The site on this Flavobacteriales CdiI immunity protein poses a mixed chemical problem. Its strands and loops offer backbone groups for hydrogen bonding, while aromatic and aliphatic side chains lie among charged ones. A binder must cover the greasy surfaces without leaving buried polar groups unpaired.

Target sequence: MIKSASIYKFNTGKIILHPKNRVKDSASYASGPYIIEQDLTYKEIAEKLLATLEHSIDDAPQPLDWKAIQKNHLTSMGVKTMKVLHDNSLYVSVFTKDGNYNIQPYINKGSKQGFHGTKDKIIIPTNSSIEELATALEDSFNKCS

Starting minibinder, 67 residues: DKELTQEQRDKLISVLQSEIGNPHAVDISAVIDNAATTEEGMVRTVRSIAKDFGADADKILALARQN

Structure prediction before any mutation:
């Protein structure tokens, strides 16, 4: 079973977390609820990540209206365009697989190319402490650009 | 079916965004995460997205497979 979530850190100190739903053997798509906070510590981010992952649906139905998902994502993020998102944030993706968190930093290549995942994925067991998870999240965000 | 690499997923998303051609409706990389995604599964998703946006899925897949 695979659960996943997205974490954005904005240059203003805004932090957004949301779950993703996974179509079987295929892509995930953004789902709710969205958590929007300001100036969280990495321990607080880790705590909210755990709550966010609980909302992730594995083996979700394939969406019929991808335009609606995109619009809801922008509205829920509180941004007018994906350009605003890309120009102002760092992105880390987290998914669980085979008893591990997979914490993946992304490189922001601008609004035309978007976020690109890196090979600098950090893998820790799901039974790791909240402090270990917080440290891994911090390390992952330090590898974002 | 073999899992796609991150580079393969990123290429596919980039080509998909380029071919849909609507900057106000498309940067779906933020709504698609390809963790543990197979080629067959991703093809299914690309065809669904392309259909919804009126794009040519076969062209997208062919362009993404270059390199």
């Amino acid at each position: 079973m695979i659960k996943s979530a997205s974490i954005y850190k904005f240059n203003t100190g805004k932090i957004i977390l949301h779950p993703k739903n996974r179509v079987k053997d295929s892509a995930s798509y953004a789902s709710g609820p969205y958590i929007i906070e300001q100036d969280l510590t990495y321990k607080e981010i880790a705590e909210k990540l755990l709550a966010t992952l609980e909302h992730s649906i594995d083996d979700a139905p394939q969406p019929l209206d991808w335009k609606a998902i995109q619009k809801n994502h922008l509205t829920s993020m509180g941004v007018k365009t994906m350009k605003v998102l890309h120009d102002n944030s760092l992105y880390v993706s987290v998914f669980t697989k085979d008893g591990n968190y997979n914490i993946q930093p992304y490189i922001n290549k601008g609004s035309k190319q978007g976020f690109h995942g890196t090979k600098d994925k950090i893998i820790i067991p799901t039974n790791s402490s909240i402090e270990e998870l917080a440290t891994a999240l911090e390390d992952s965000f330090n590898k974002c650009s | 079916d073999k899992e796609l690499t991150q580079e393969q997923r990123d290429k596919l998303i980039s080509v998909l965004q380029s071919e849909i051609g609507n900057p106000h409706a498309v940067d779906i990389s933020a709504v698609i995460d390809n963790a543990a995604t197979t080629e067959e599964g991703m093809v299914r998703t690309v065809r669904s997205i392309a259909k919804d946006f009126g794009a040519d899925a076969d062209k997208i897949l062919a362009l993404a497979r270059q390199n």

All structures and binding outcomes here are computed predictions, not measurements. Each step makes replacements in the reference, the best binder so far. Residues belong to the binder unless marked as the target's.

## Step 1: V31S, D33F, G41K

Problem: Does the variant with V31S, D33F and G41K improve predicted binding?

Solution: No, it is a large regression. In the reference, loop residues V31 and D33 pair with the backbone of target S28, Y29 and A30, D33 forms a salt bridge with target K20, and G41 in helix 2 hydrogen-bonds to target S26. The variant cannot be placed reliably, so its contacts are unknown.

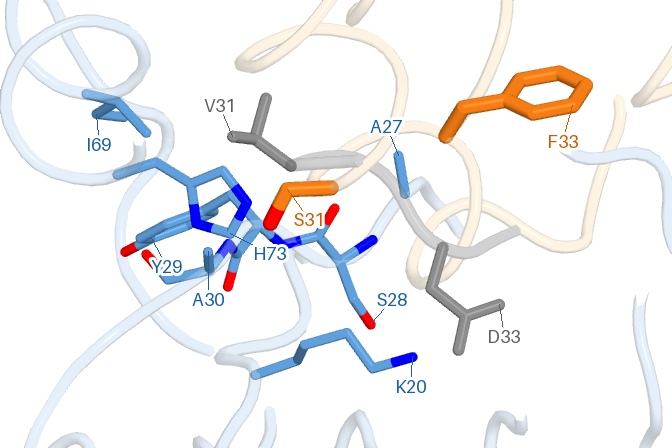
D33F and V31S overlaid on the reference pose near target K20, S28 and A30, with old side chains gray, new ones orange and target residues blue. Here and below, any dashes link polar atoms that lie close in one sampled model; some don't hold up in repeat predictions, and the text doesn't count them.

## Step 2: D27K, D33H, A35R

Problem: Do the loop replacements D27K, D33H and A35R weaken the modelled interaction?

Solution: Yes, severely, and no dependable pose emerges. In the reference, D27 touches target M82 and H86, and A35 touches target F95. Removing two acids, including the partner of target K20, while adding two bases may upset the charge match.

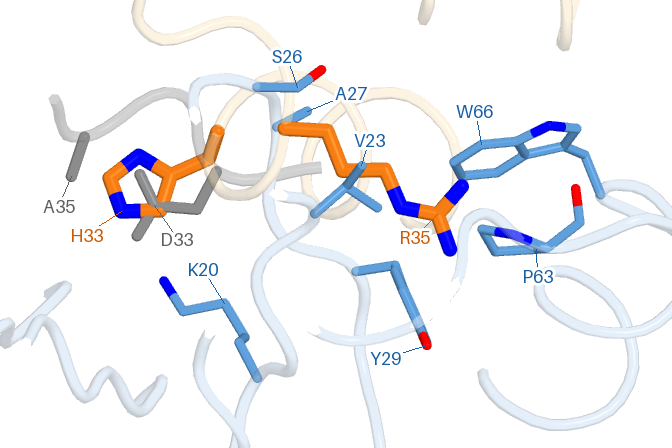
D33H and A35R overlaid on the reference pose near target K20, A27 and W66.

## Step 3: A36F, T37M, F53Y

Problem: What do A36F, T37M and F53Y do to predicted affinity?

Solution: They raise it greatly, and all three enter the reference. Loop residue A36 offers a backbone hydrogen bond to target R22, whereas F36 lies against target I2, F95 and K97. M37 gives up threonine's hydrogen bond but covers target A27 as well as S26. Y53 in helix 2 still touches target K67. Added nonpolar burial probably helps, though no single replacement can take the credit.

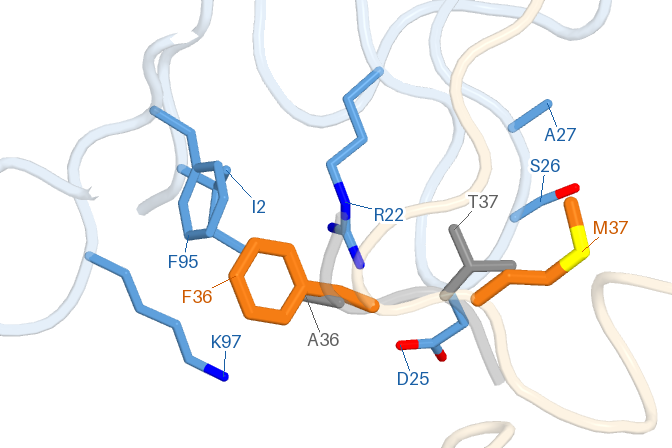
A36F and T37M beside target I2, S26, A27 and F95.

## Step 4: V31P, M37F, D52T

Problem: With V31P, M37F and D52T, is the binder expected to hold more firmly?

Solution: No, far less firmly. V31 pairs with the backbone of target A30 and touches target I69 and Q70, but P31 only grazes the strand, plausibly because proline lacks an amide hydrogen. F37 keeps methionine's neighbors, and T52 in helix 2 still bonds to the target backbone.

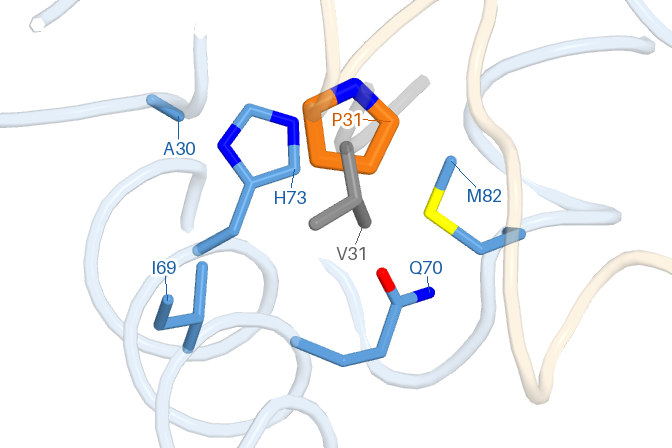
V31P beside target A30, I69 and Q70.

## Step 5: D27M, S48I, D52K

Problem: Do D27M, S48I and D52K improve computed binding?

Solution: No, they set it far back, leaving the pose uncertain. In the reference, D27 hydrogen-bonds to target H86, S48 in helix 2 to target P63 and W66, and D52 to target W66 and K67. Losing these small polar side chains may be the cause.

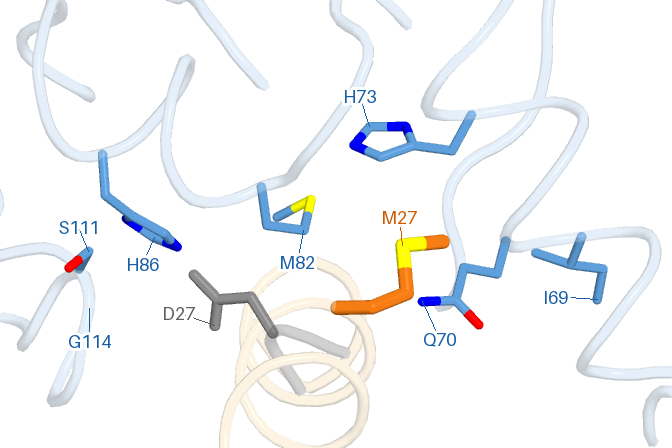
D27M with target H73, M82 and H86.

## Step 6: V31F, D52N

Problem: Do V31F and D52N weaken the predicted interaction?

Solution: No, it tightens, and both are carried forward. F31 keeps the backbone bond to target A30 and reaches target H73 in addition to I69 and Q70. N52 hydrogen-bonds to the backbone of target L64 and W66, without placing a negative charge beside target D65 as aspartate does. Fuller packing and reduced repulsion could both contribute.

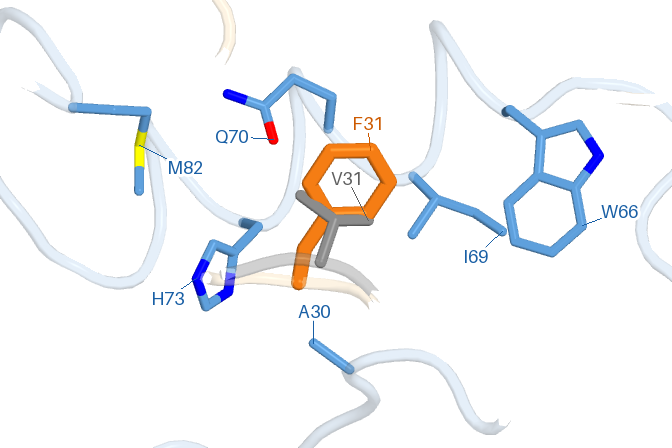
V31F among target A30, I69, Q70 and H73.

## Step 7: Q17H, S18N, R44K

Problem: How do Q17H, S18N and R44K affect expected affinity?

Solution: They reduce it. In helix 1, H17 still bonds to target S111, and position 18 remains peripheral. In helix 2, R44's hydrogen bond to the backbone of target K24 gives way to K44 resting against target Q62, which may be a poor trade.

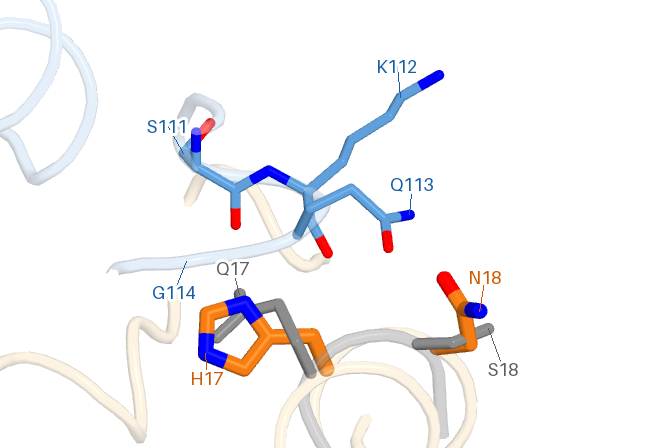
Q17H and S18N beside target S111, K112 and Q113.

## Step 8: F31V, D33L

Problem: Would F31V and D33L give a firmer predicted hold?

Solution: No, a much looser one. V31 touches target W66 but loses phenylalanine's contacts with target A30, I69, Q70 and H73. L33 still meets target K20, but its hydrocarbon cannot form a salt bridge, and the backbone bond to target S28 disappears too.

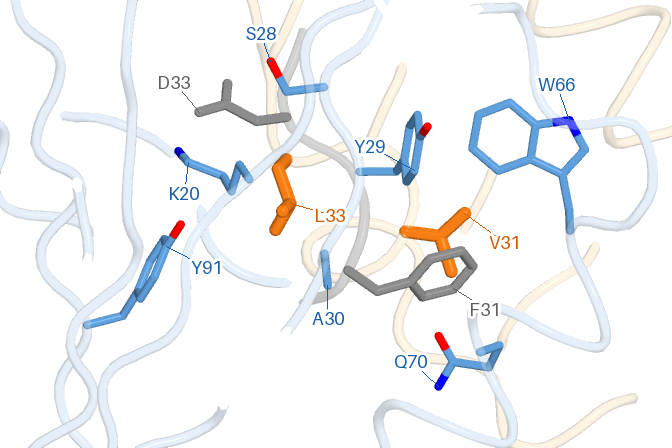
D33L and F31V near target K20, S28 and W66.

## Step 9: I13Q, I32V

Problem: Is the variant with I13Q and I32V an improvement in modelled binding?

Solution: Yes, and it becomes the reference. In helix 1, I13 only brushes the target, whereas Q13 hydrogen-bonds to target H116 and the backbone of target F115. Loop residue V32 touches target W66 just as isoleucine does. The new polar bonds are the likelier explanation, but neither replacement is tested alone.

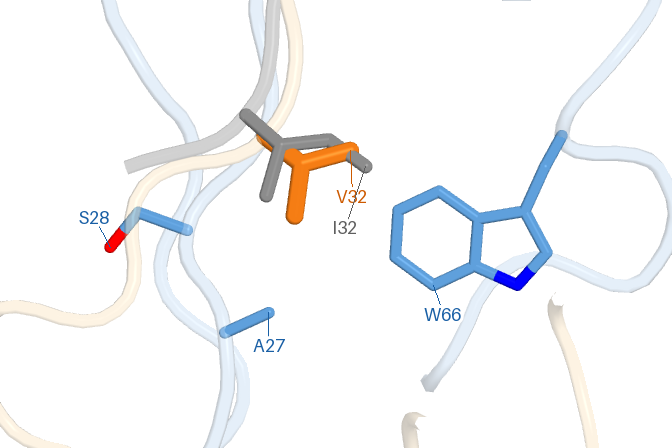
I32V beside target A27, S28 and W66.

## Step 10: D33T, F36W

Problem: Do D33T and F36W weaken the computed interaction?

Solution: Yes, greatly. T33 preserves the backbone pairing with target S28 but offers target K20 a hydrogen bond in place of a salt bridge. W36 keeps target I2 and R22 while exchanging target F95 for D25. Both charge and ring fit may matter.

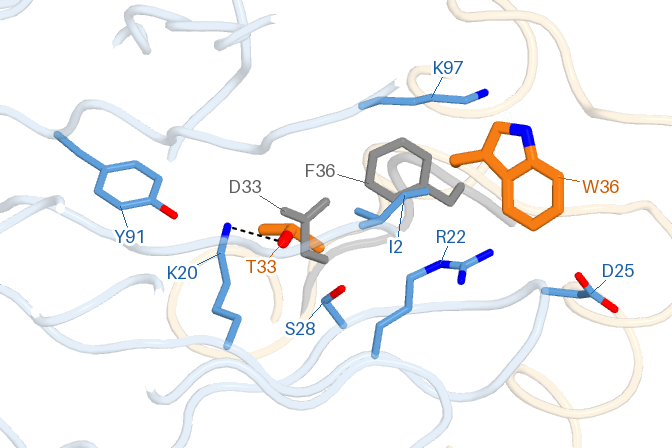
F36W and D33T near target I2, K20, R22 and D25.

## Step 11: N22D, S29D, Y53Q

Problem: What happens to predicted affinity with N22D, S29D and Y53Q?

Solution: It falls sharply. N22 in helix 1 bonds to the backbone of target K112, but D22 finds no lasting partner. Loop residue D29 gains a bond to target H86 while D27 loses its own, and Q53 stays against target K67. The whole pose shifts, making blame hard to assign.

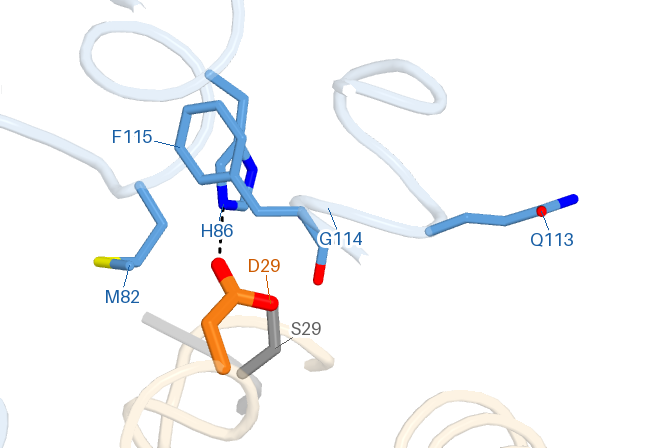
S29D near target H86 and F115.

## Step 12: N22D, N52I

Problem: With N22D and N52I, is the modelled grip firmer?

Solution: No, it is far weaker. D22 again loses target K112, perhaps because aspartate lacks asparagine's side-chain donor. I52 rests against target W66 and K67 but makes none of N52's hydrogen bonds, suggesting that packing alone is a poor substitute.

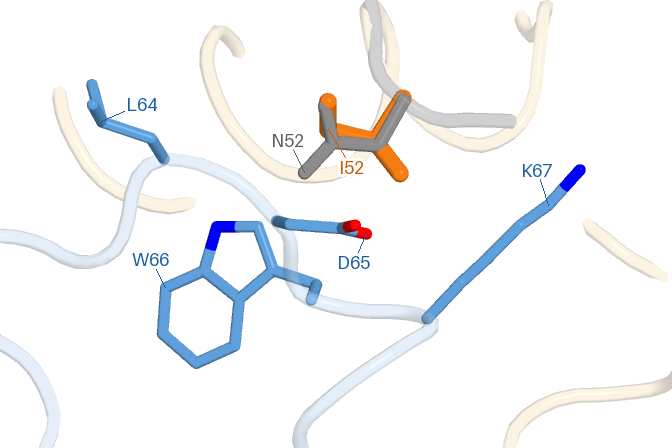
N52I beside target L64, D65, W66 and K67.

## Step 13: S14Y, F31K, D33P

Problem: Do S14Y, F31K and D33P improve predicted binding?

Solution: No, they cause a large regression. The binder shifts, K31 leaves the patch around target I69, and P33 retains neither salt bridge nor backbone pairing. Y14 in helix 1 gains contact with target Q113, apparently too little to compensate.

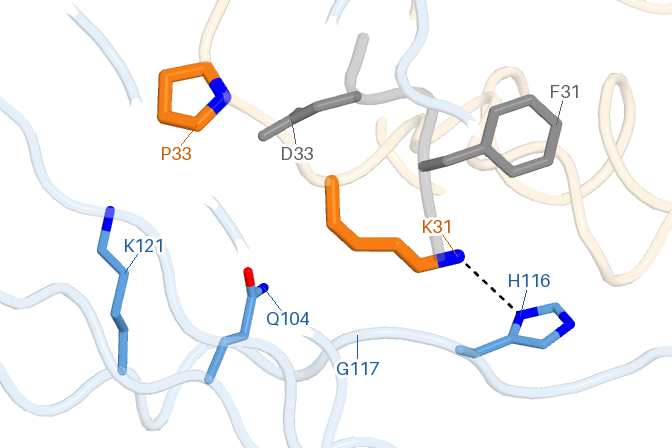
F31K and D33P, with the old binder overlaid on the new pose, near target Q104 and H116.

## Step 14: A30P, Y53N

Problem: Are A30P and Y53N expected to weaken the interaction?

Solution: Yes, substantially. The binder's loop residue A30 makes backbone hydrogen bonds to target Y8 and H73. P30 loses both, possibly through proline's constrained backbone, while still touching target M82. N53 remains beside target K67 but has no ring to lay against it.

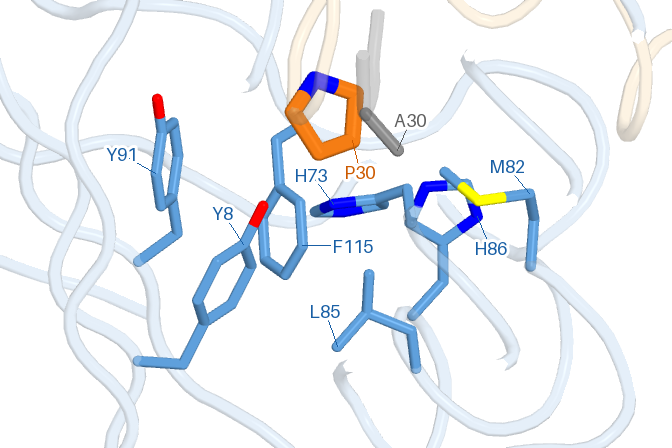
A30P near target Y8, H73 and M82.

## Step 15: G41S, N52H

Problem: What do G41S and N52H do to computed affinity?

Solution: They reduce it greatly. S41 bonds to the backbone of target D25, while T38 loses such a bond, hinting that a side chain at 41 disturbs its neighbors. H52 keeps the hydrogen bond to target L64 but loses the one to target W66.

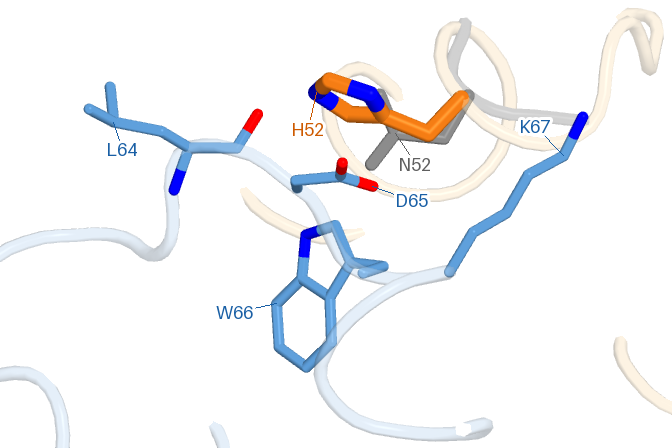
N52H beside target L64, D65 and W66.

## Step 16: F31V, F36A

Problem: Would F31V and F36A make the predicted hold firmer?

Solution: No, far less firm. The pose moves, with V31 pairing to target S28 instead of target A30, and A36 scarcely reaching the surface around target I2. The two rings may help keep the loop in register as well as burying surface.

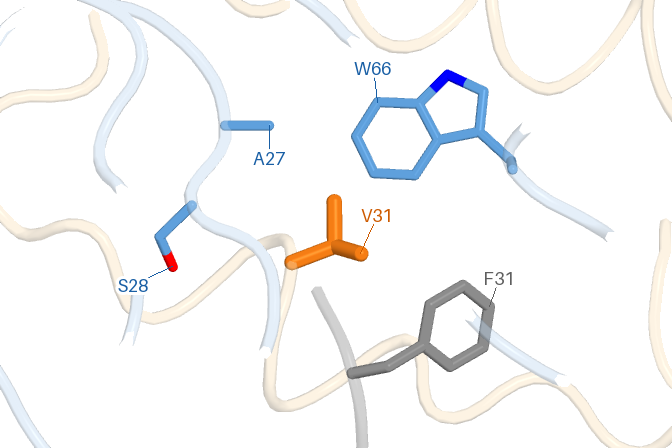
F31V, with the old binder overlaid on the new pose, near target A27, S28 and W66.

## Step 17: R44I, S48N

Problem: Does the variant with R44I and S48N bind better in the prediction?

Solution: No, much worse. I44 cannot reproduce arginine's hydrogen bond to the backbone of target K24, and N48 touches target Q62 instead of bonding to target W66. Helix 2 seems to need precisely placed polar groups.

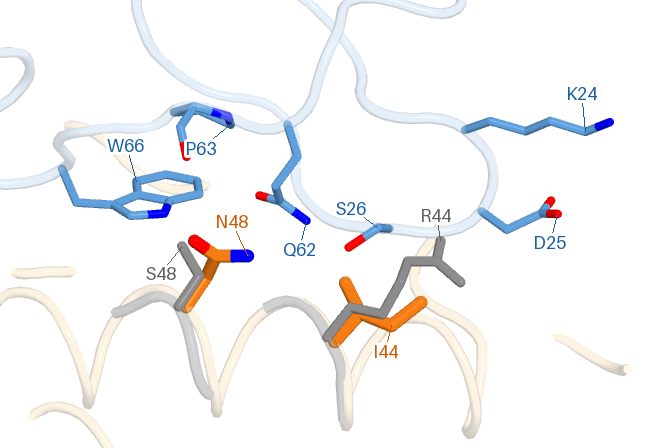
S48N and R44I near target K24, Q62 and W66.

## Step 18: F31T, F36Y

Problem: Do F31T and F36Y weaken the modelled interaction?

Solution: Yes, by a wide margin. T31 gives up target W66, I69, Q70 and H73, touching target Y29 and pairing with target S28 instead. Y36 gains a hydrogen bond to target K97 but loses target F95. The new bonds apparently cannot repay the lost packing.

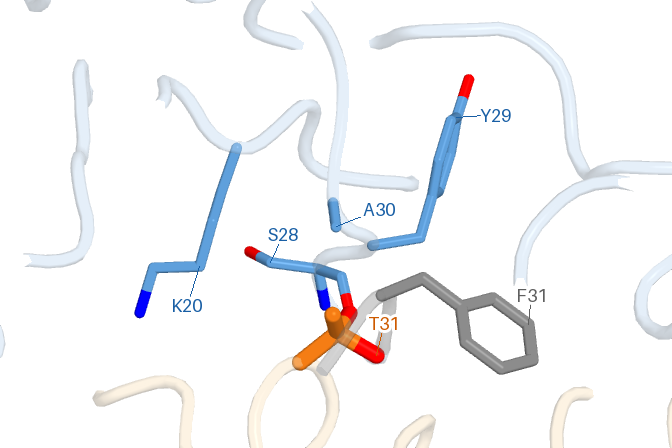
F31T beside target S28, Y29 and A30.

## The resulting design

The best design comes from step 9 and carries I13Q, V31F, I32V, A36F, T37M, D52N and F53Y. It is predicted to bind far better than the start, with a confidently modelled interface.

Final sequence: DKELTQEQRDKLQSVLQSEIGNPHAVDISAFVDNAFMTEEGMVRTVRSIAKNYGADADKILALARQN

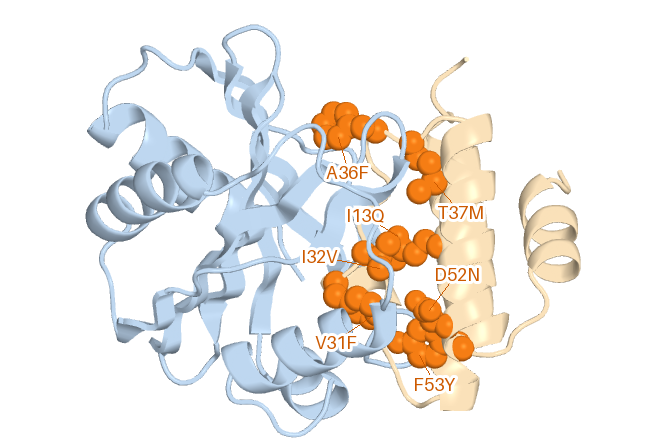
The final complex, with the target pale blue, the binder pale orange and side chains that differ from the start as orange spheres.

Because every step changes several residues, preferences at single positions are inferences. The predictions favor a central loop that pairs with the backbone of target S28 and A30, with an acid at 33 facing target K20. Two phenylalanines flank that acid: F31 against the target helix from W66 to H73, and F36 against target I2, R22 and F95. V32 and M37 add nonpolar contact.

Around this loop, the predictions favor well-placed hydrogen bonds: Q13 to target F115 and H116, N22 to target K112, D27 to target H86, R44 to target K24, and S48 to target W66. They also favor a neutral amide at 52 beside target D65, an aromatic ring at 53 and glycine at 41. They disfavor proline at 30, 31 or 33, loss of the charge at 33, small or polar residues at 31, and hydrocarbon side chains in place of the hydrogen-bonding residues of helix 2.